Redesigning an antibody Fv against YhbY

The target was the ribosome assembly RNA-binding protein YhbY from Gammaproteobacteria.

Target sequence: MSLQARERRNLRRVGHHLDPVVTIGDGGVSDGVIAETNRALKDHELIKVRLPAVEREDRRALADALCAACRAELVQSIGRIVLIYRAAAEPDPNKSNVLRHQLAR

Starting Fv, with heavy (HC) and light (LC) chains each numbered sequentially: VH: EVQLVESGPGLVQPSQSLSITCTVSGFSLEDFSVHWVRQSPGKGLEWLGVIWSDGYTDYNAAFISRLSITKDNSKSQVFFKMNSLQPNDTAVYYCDRMLDGGYKESYWGQGTLVTVSA VL: DVLMTQSPLSLPVSLGDQASISCRSSQTLTIDPEFQFLEWYLQKPGQSPKLLIYKVSNRLYGVPDRFSGSGSGTDFTLKISRVEAEDLGVYYCFQDVSEQRTFGGGTKLEIK

Predicted starting complex, target first:
């Protein structure tokens, strides 16, 4: 499900300050990385993932593979980091980066 | 190594448009966003807007009706255009790469003075 | 918009003094301690602003440990434990919590 332009803008603003919580290593988009990413998305909805130090096209391929495997949207790329999003059905206001940031208004 | 350089007209007549080019080096515009800030005696530092790595823009609401930010990734250039300038738009205009949580780095251009004649 | 009010506007010091600069926001910047997006910049004469502190209290790489930030909610403070000549200039706070990012008006740190 694709994000609308307004939703993406809000997610960029919210995600700006997040530290990466998942790292893709030399093994690429492994089952372990997918499992950790799914857990982080369920908890936080919006996360940053650090990619390995490879060329931009290879970084994009890894990001696309991870997003496809996790059914996540790619919101933004920042150097070797990608910001990805998957809405939870019932997000927890104590864990969701989207709800916690919105509560700061 | 990372550098941002603003190039603008210096002097603008009232009601005319301002165009400033920010040329970046040491990073790709496909990887990082570029922000615009101005500094004036009357208003101090004001955030004006951003062009994100994917080309989307966000603008300060006070400027959205007259401000357009675009870029050319292949030339490493960001283009700032603001219409209907008045004397209180006289300021030093900066392009910058602001801190991102995944990258603990901040870089500003030296700024370019734009004077709107009275 | 979130209004950022700094005090004092001018802070004269002797070298070696402790300096304390206040920044107050018109709305809370804090719901969660990890989401306090308040920054401090130093602008030396003839230079562009340089980032010192992010997320209230984190020093950017290369910033001396005599700089410390603190605060929450609407009240934030930058302290310099022993002012050196290189610390002179104008300090700005900056919030990146709201849609409309805003700077404080500045505090000039200068020699008595």
């Amino acid at each position: 499900m694709s994000l609308q332009a307004r939703e993406r803008r809000n997610l960029r603003r919210v995600g700006h300050h997040l530290d990466p919580v998942v790292t893709i290593g030399d093994g690429g988009v492994s089952d372990g990385v997918i499992a950790e990413t799914n857990r982080a998305l369920k908890d936080h909805e919006l996360i940053k993932v650090r990619l390995p130090a490879v060329e931009r096209e290879d970084r994009r391929a890894l990001a696309d593979a991870l997003c496809a495997a996790c059914r996540a949207e790619l919101v933004q790329s920042i150097g070797r980091i990608v910001l990805i999003y998957r809405a939870a059905a019932e997000p927890d206001p104590n864990k969701s980066n989207v709800l916690r940031h919105q509560l700061a208004r | 190594e990372v550098q941002l350089v603003e190039s603008g007209p210096g002097l603008v007549q009232p009601s005319q448009s301002l165009s400033i080019t920010c040329t970046v080096s040491g990073f790709s515009l496909e990887d990082f966003s570029v922000h615009w800030v101005r500094q004036s005696p009357g208003k101090g530092l004001e955030w004006l807007g951003v062009i994100w790595s994917d080309g989307y823009t966000d603008y300060n609401a006070a400027f959205i009706s007259r401000l357009s930010i675009t870029k050319d990734n292949s030339k490493s250039q960001v283009f700032f255009k603001m219409n209907s300038l008045q004397p209180n738009d006289t300021a030093v205009y900066y392009c910058d790469r602001m801190l991102d949580g995944g990258y603990k780095e901040s870089y500003w251009g030296q700024g370019t003075l734009v004077t709107v004649s009275a | 918009d979130v209004l950022m009010t700094q005090s004092p506007l001018s802070l004269p010091v002797s070298l070696g003094d402790q300096a304390s600069i206040s920044c107050r926001s018109s709305q809370t910047l804090t719901i969660d301690p990890e989401f306090q997006f308040l920054e401090w910049y130093l602008q030396k004469p003839g230079q562009s602003p340089k980032l010192l502190i992010y997320k209230v209290s984190n020093r950017l790489y290369g910033v001396p440990d005599r700089f410390s930030g603190s605060g929450s909610g609407t009240d934030f403070t930058l302290k310099i434990s022993r002012v050196e000549a290189e610390d002179l200039g104008v300090y700005y706070c900056f919030q990146d919590v709201s849609e409309q990012r805003t700077f404080g008006g500045g505090t000039k740190l200068e020699i008595k």

All structures and effects on binding were computed, so they are plausible estimates, not measurements.

The first variant swapped HC Tyr103 to Ile and LC Phe37 to Leu, and predicted binding was on a par with the starting Fv. In CDR-H3, the tyrosine had rested against target Ile78, Gly79 and Ile81 and hydrogen-bonded to the Arg80 backbone. Isoleucine kept only Ile81, while the CDR-L1 leucine still met target His17. New backbone hydrogen bonds nearby may have compensated. The starting Fv remained the working design.

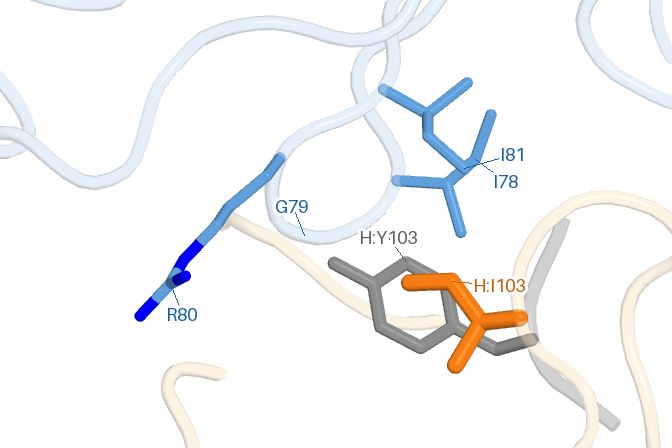
HC Tyr103 to Ile, with the old side chain gray, the new one orange, and target Ile78, Gly79, Arg80 and Ile81 blue. Here and below, any dashes link polar atoms that lie close in one sampled model; the description keeps to bonds found in a majority of the models.

For LC Ile31 to Leu with LC Asp32 to Gly, the predicted effect on binding was neutral. CDR-L1 gave up the aspartate's salt bridge to target Arg100, while leucine settled against Ala104, which isoleucine had only grazed. Either the bridge mattered little or the changes offset each other.

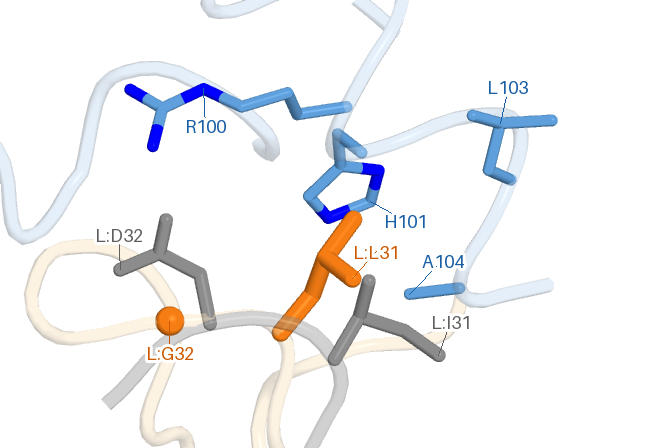
LC Ile31 to Leu and LC Asp32 to Gly, near target Arg100 and Ala104.

With LC Phe35 to Ser and LC Val97 to Thr, modelled binding held steady. Serine largely withdrew from target Leu18, Arg100 and His101, where the CDR-L1 ring had lain, and CDR-L3 lost a backbone hydrogen bond to target Arg13. The contacts did not explain this tolerance.

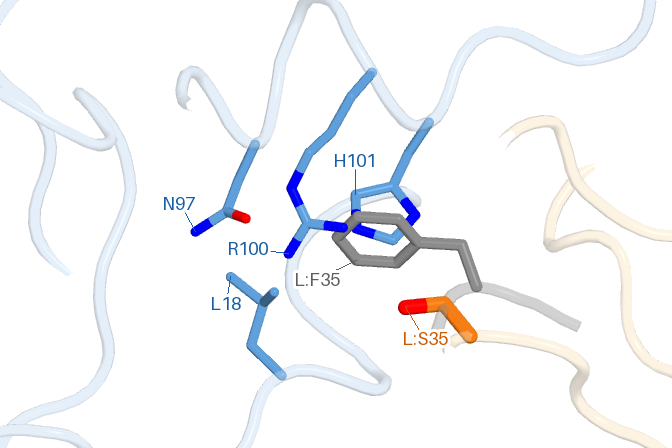
LC Phe35 to Ser, near target Leu18, Arg100 and His101.

The variant with HC Asp58 to Ala and HC Gly101 to Asp was a weaker predicted binder than the working design. Alanine removed a CDR-H2 salt bridge to target Arg9. The new CDR-H3 aspartate kept glycine's backbone bond to target His16 and added contact with His17. The lost charge pair, reduced loop flexibility or both could have been responsible.

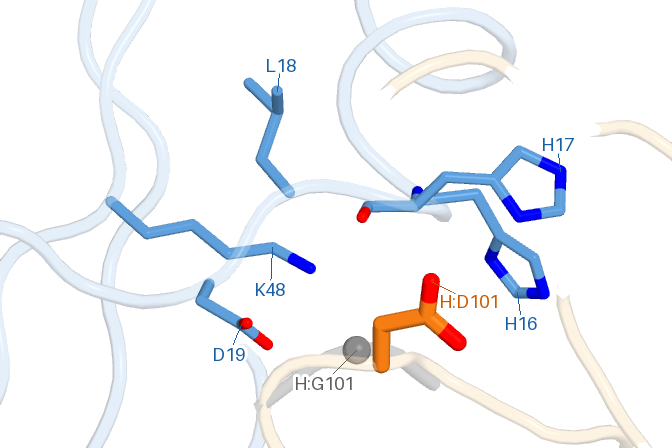
HC Gly101 to Asp, near target His16, His17 and Lys48.

Swapping HC Tyr56 to Asp and LC Ile31 to Thr gave a gain in predicted binding. In CDR-H2, tyrosine had simply leaned on target Arg12, whereas aspartate also paired with its positive charge. In CDR-L1, threonine turned a glancing contact into hydrogen bonding with the backbone of target Ala104. Either could have helped, and both swaps entered the working design.

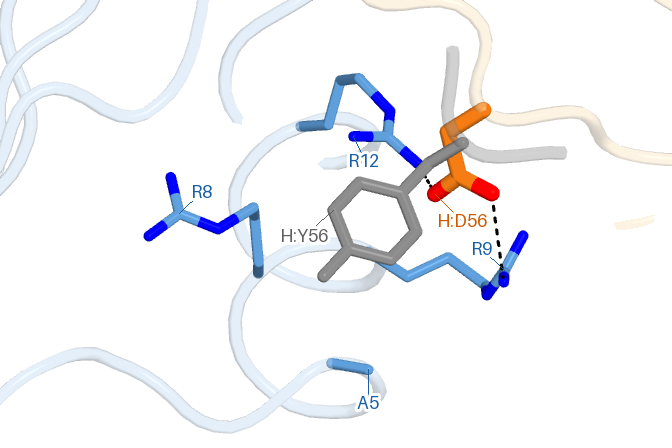
HC Tyr56 to Asp, near target Arg9 and Arg12.

The effect of HC Leu99 to Pro with HC Tyr103 to Gln was unfavorable for predicted binding. Proline, which restricts the backbone and lacks an amide hydrogen, lost leucine's backbone bond to target His16. Glutamine only brushed target Ile78 and Ile81, a greasy patch that probably suited tyrosine or isoleucine better. Neither CDR-H3 swap was kept.

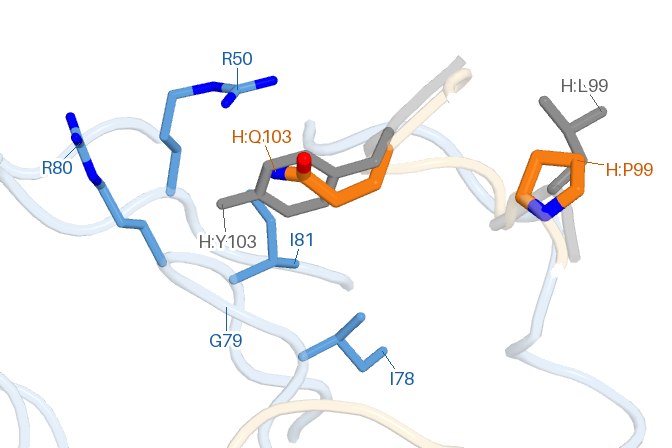
HC Tyr103 to Gln and HC Leu99 to Pro, with target Ile78 and Ile81.

After LC Glu99 to Asp and LC Arg101 to Tyr, both in CDR-L3, computed binding stayed about level. The shorter acid lost glutamate's salt bridge to target Arg13, and tyrosine made no lasting contact where arginine had skimmed target His16. Neither interaction appeared essential.

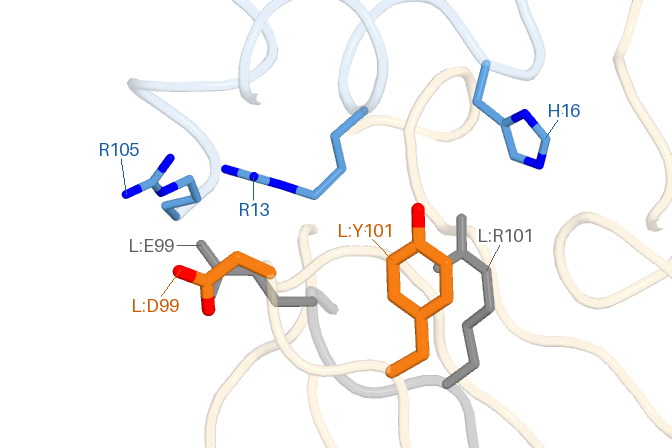
LC Glu99 to Asp and LC Arg101 to Tyr, near target Arg13 and His16.

Set against the working design, the variant with HC Asp31 to Tyr and LC Val97 to Pro was predicted to bind more weakly. The CDR-H1 aspartate had formed salt bridges with target Arg56 and Arg59. Tyrosine kept the backbone bond to target Gly79 and lay against Arg56 and Ser77, but offered no charge. That was a likely cost, although proline, itself clear of the target, might have disturbed CDR-L3.

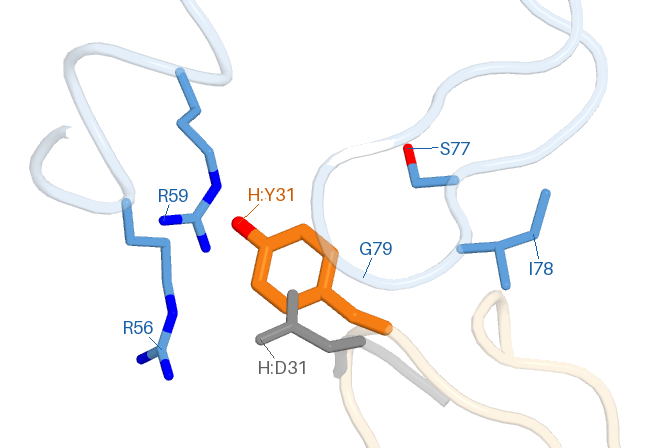
HC Asp31 to Tyr, near target Arg56, Arg59 and Gly79.

For HC Trp52 to Gln with HC Asp100 to Tyr, the result was a predicted gain in binding. In CDR-H2, glutamine traded packing against target Arg12 and His16 for a hydrogen bond to Gln76. In CDR-H3, tyrosine gave up a salt bridge to target Lys48 but spread across His16, Lys48, Gln76, Ile78 and Ile81, also hydrogen-bonding to Gln76. Covering this partly hydrophobic strand surface plausibly outweighed the lost charge pair. Both swaps were carried forward.

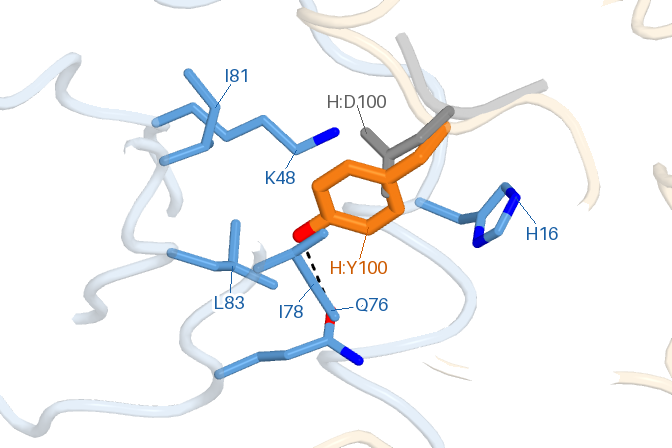
HC Asp100 to Tyr, near target His16, Lys48, Gln76, Ile78 and Ile81.

Reverting HC Asp56 to Tyr and LC Thr31 to Ile was unfavorable for modelled binding. Tyrosine touched and hydrogen-bonded to target Arg9 but lacked aspartate's salt bridges to Arg9 and Arg12. Isoleucine met target Ala104 without bonding to its backbone. This supported the polar pair without separating their contributions.

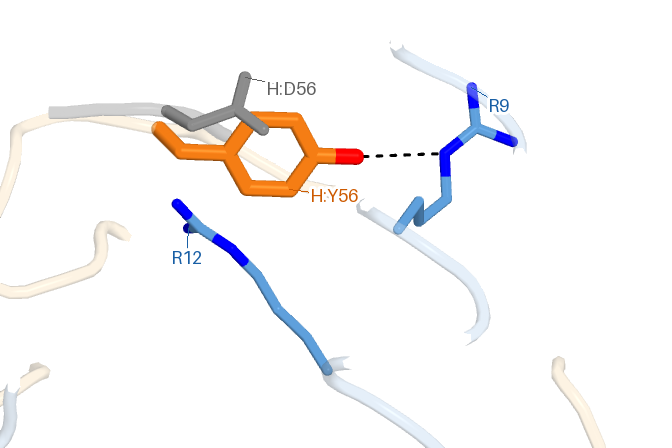
HC Asp56 to Tyr, near target Arg9 and Arg12.

With HC Asp31 to Trp and LC Ser98 to Thr, predicted binding worsened sharply. Tryptophan lay against target Arg56 and Arg59 without balancing their charge, again suggesting that a ring could not replace this acid. However, CDR-L3 also lost a backbone bond to target Arg13, and LC Thr31 lost its hydrogen bonds to target Ala104.

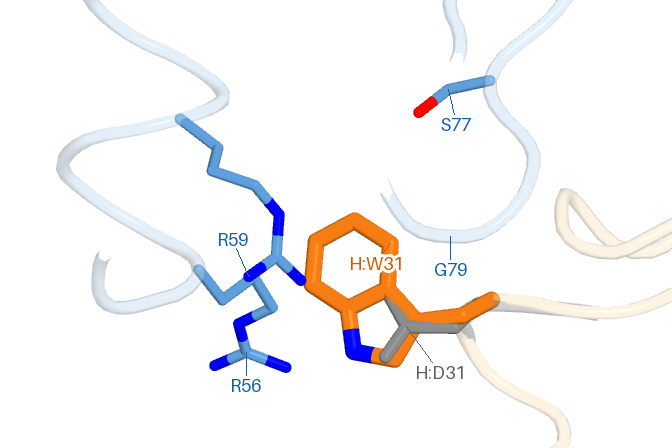
HC Asp31 to Trp, near target Arg56 and Arg59.

The variant carrying HC Ser28 to Asp and HC Gln52 to Trp was a stronger predicted binder. In CDR-H1, a hydrogen bond to target Arg56 became a salt bridge, adding to the acids around that arginine. The restored tryptophan gave up the bond to target Gln76 and again covered Arg12 and His16, hinting that glutamine had not driven the earlier gain. Both swaps joined the working design.

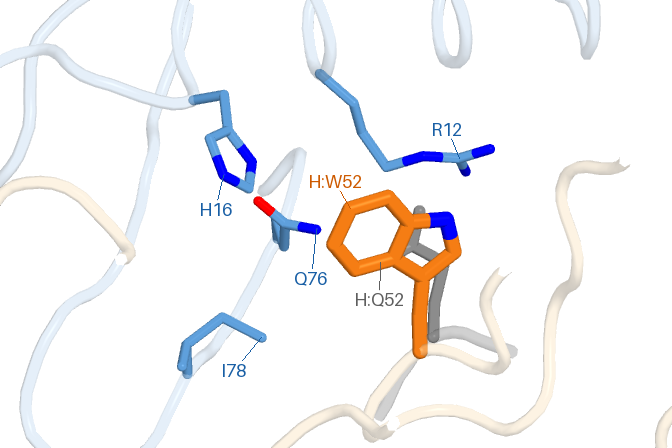
HC Gln52 to Trp, near target Arg12, His16 and Gln76.

Swapping LC Asp96 to Arg and LC Arg101 to Lys produced a large loss in predicted binding. The CDR-L3 aspartate had hydrogen-bonded to target His17. Arginine still touched His17 but bonded to His16 instead, while lysine made no lasting contact. These shifts seemed small for such a loss, so placing positive charge beside an arginine-rich target helix may have been the greater problem.

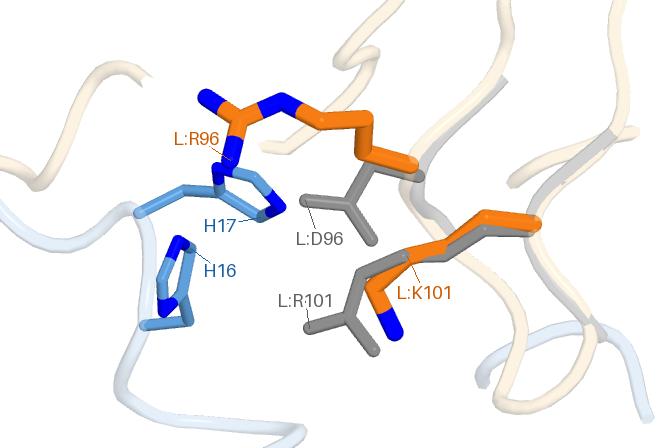
LC Asp96 to Arg and LC Arg101 to Lys, near target His16 and His17.

The computed effect of HC Gly101 to Arg with HC Gly102 to Leu was strongly unfavorable for binding. These CDR-H3 glycines had used their backbones to hydrogen-bond with target His16, Lys48 and Arg50. The variant could not be placed reliably on the target, so its contacts were unknown. Bulky side chains may have prevented the close approach that glycine allowed.

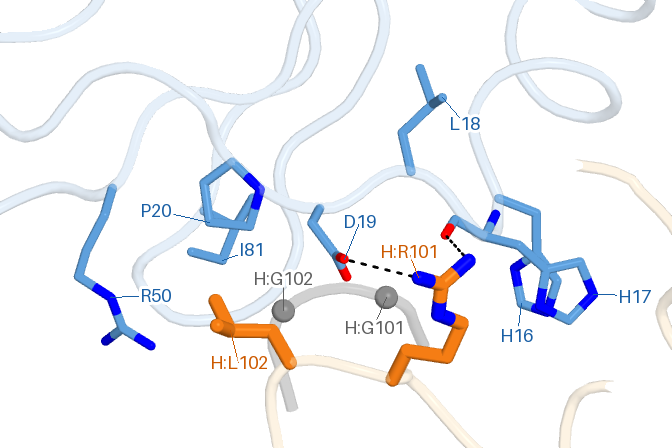
HC Gly101 to Arg and HC Gly102 to Leu, with target His16, Leu18 and Arg50.

With HC Glu30 to Asp and HC Tyr100 to Phe, modelled binding worsened. The shorter CDR-H1 acid preserved its salt bridge to target Arg56. Phenylalanine retained target His16 and Ile78 but lost the Gln76 hydrogen bond and the packing against Lys48, Gln76 and Ile81. The tyrosine hydroxyl therefore seemed to help seat the ring.

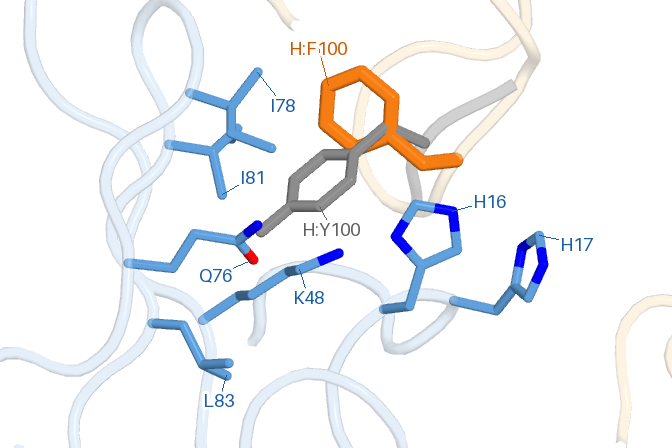
HC Tyr100 to Phe, near target His16, Lys48, Gln76 and Ile78.

The variant with HC Tyr100 to Ser and LC Thr31 to Leu was expected to bind far more weakly than the working design. Serine reached only target His16 and Ile78, suggesting that a hydroxyl needed the ring to carry it as far as Gln76. Leucine also forfeited the hydrogen bonds to target Ala104, so the cost may have been shared.

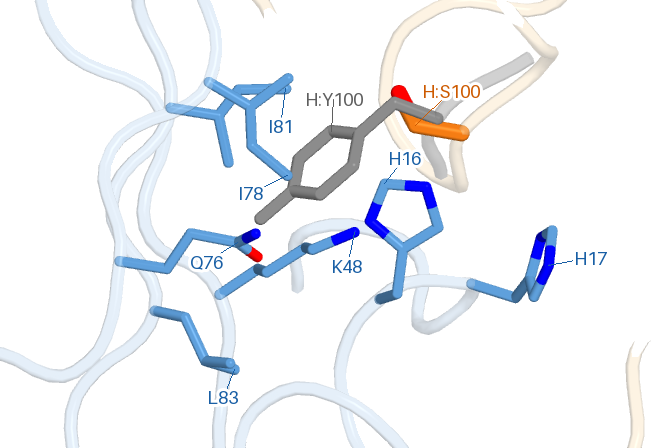
HC Tyr100 to Ser, near target His16, Gln76 and Ile78.

For HC Asp56 to Glu with LC Thr31 to Val, the result was a loss in predicted binding. Glutamate kept the charge but not the salt bridge to target Arg12, suggesting that length mattered. Valine, shaped like threonine but lacking its hydroxyl, touched target His101 instead of bonding to Ala104.

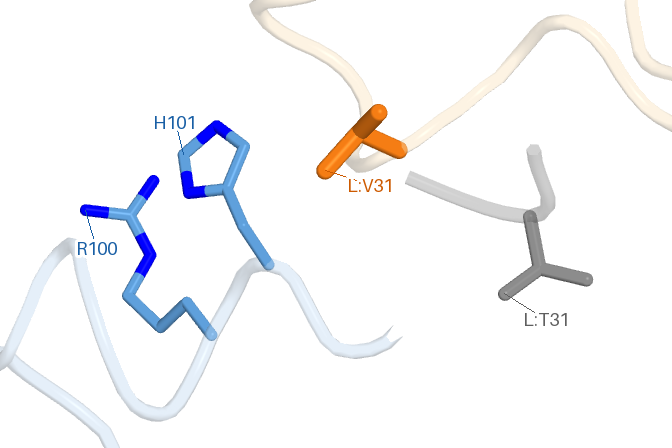
LC Thr31 to Val, near target Arg100 and His101, with the old binder laid onto the new pose.

The predicted effect of HC Ser53 to Lys with LC Phe37 to Pro was highly unfavorable for binding. The CDR-H2 lysine kept serine's bond to the target Ser77 backbone and added contacts with Ser77 and Ile78, while proline still met His17. However, HC Trp52 lost its packing against target Arg12, and HC Asp58 its salt bridge there. Added positive charge or a distorted CDR-L1 may have unsettled the interface.

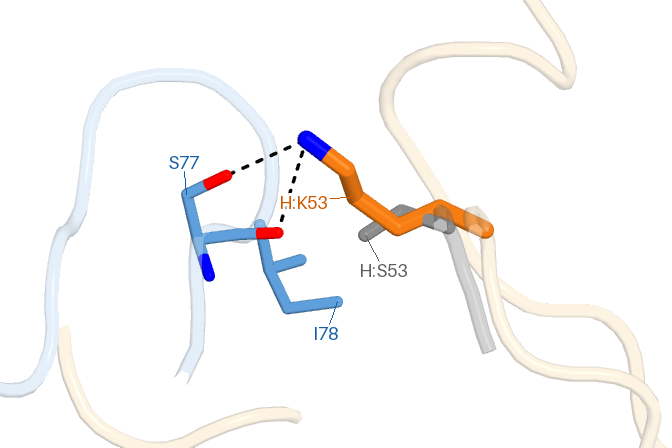
HC Ser53 to Lys, near target Ser77 and Ile78.

The best design overall combined HC Ser28 to Asp, HC Tyr56 to Asp, HC Asp100 to Tyr and LC Ile31 to Thr. Its interface was modelled with confidence, and its predicted binding was far better than that of the starting Fv.

Final sequences: VH: EVQLVESGPGLVQPSQSLSITCTVSGFDLEDFSVHWVRQSPGKGLEWLGVIWSDGDTDYNAAFISRLSITKDNSKSQVFFKMNSLQPNDTAVYYCDRMLYGGYKESYWGQGTLVTVSA VL: DVLMTQSPLSLPVSLGDQASISCRSSQTLTTDPEFQFLEWYLQKPGQSPKLLIYKVSNRLYGVPDRFSGSGSGTDFTLKISRVEAEDLGVYYCFQDVSEQRTFGGGTKLEIK

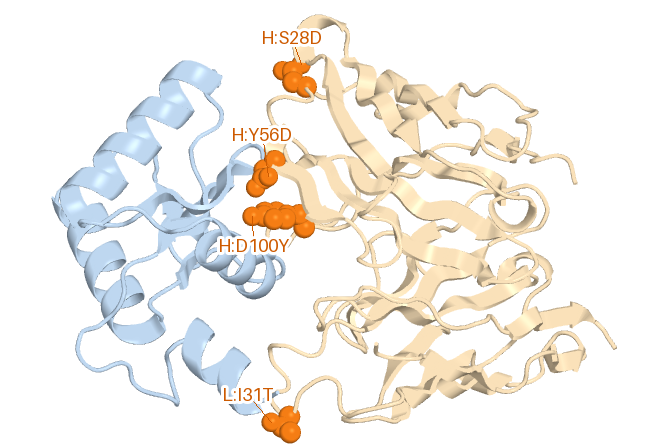
The final complex, with the target pale blue, the binder pale orange and the side chains that differ from the start as orange spheres.

Taken together, the predictions favored acids facing the target's helical arginines: HC Asp28, HC Glu30 and HC Asp31 around target Arg56 and Arg59, and HC Asp56 and HC Asp58 around target Arg9 and Arg12. On the target's strands they favored HC Tyr100, whose ring covered Ile78 and Ile81 while its hydroxyl reached Gln76, followed by glycines at HC 101 and 102 and an aromatic or hydrophobic residue at HC 103. In the light chain they favored small hydrogen-bonding residues, LC Thr31 at target Ala104 and LC Asp96 at target His17, while LC 32, 35 and 99 tolerated the swaps tried.

The predictions disfavored aromatic replacements for the acids at HC 31 and 56, new positive charge at HC 53 or LC 96, bulk at the CDR-H3 glycines, and new prolines in the binding loops. Even conservative swaps fared poorly when they removed a well-placed hydroxyl. Because the swaps came in pairs, each preference at a single position remained an inference.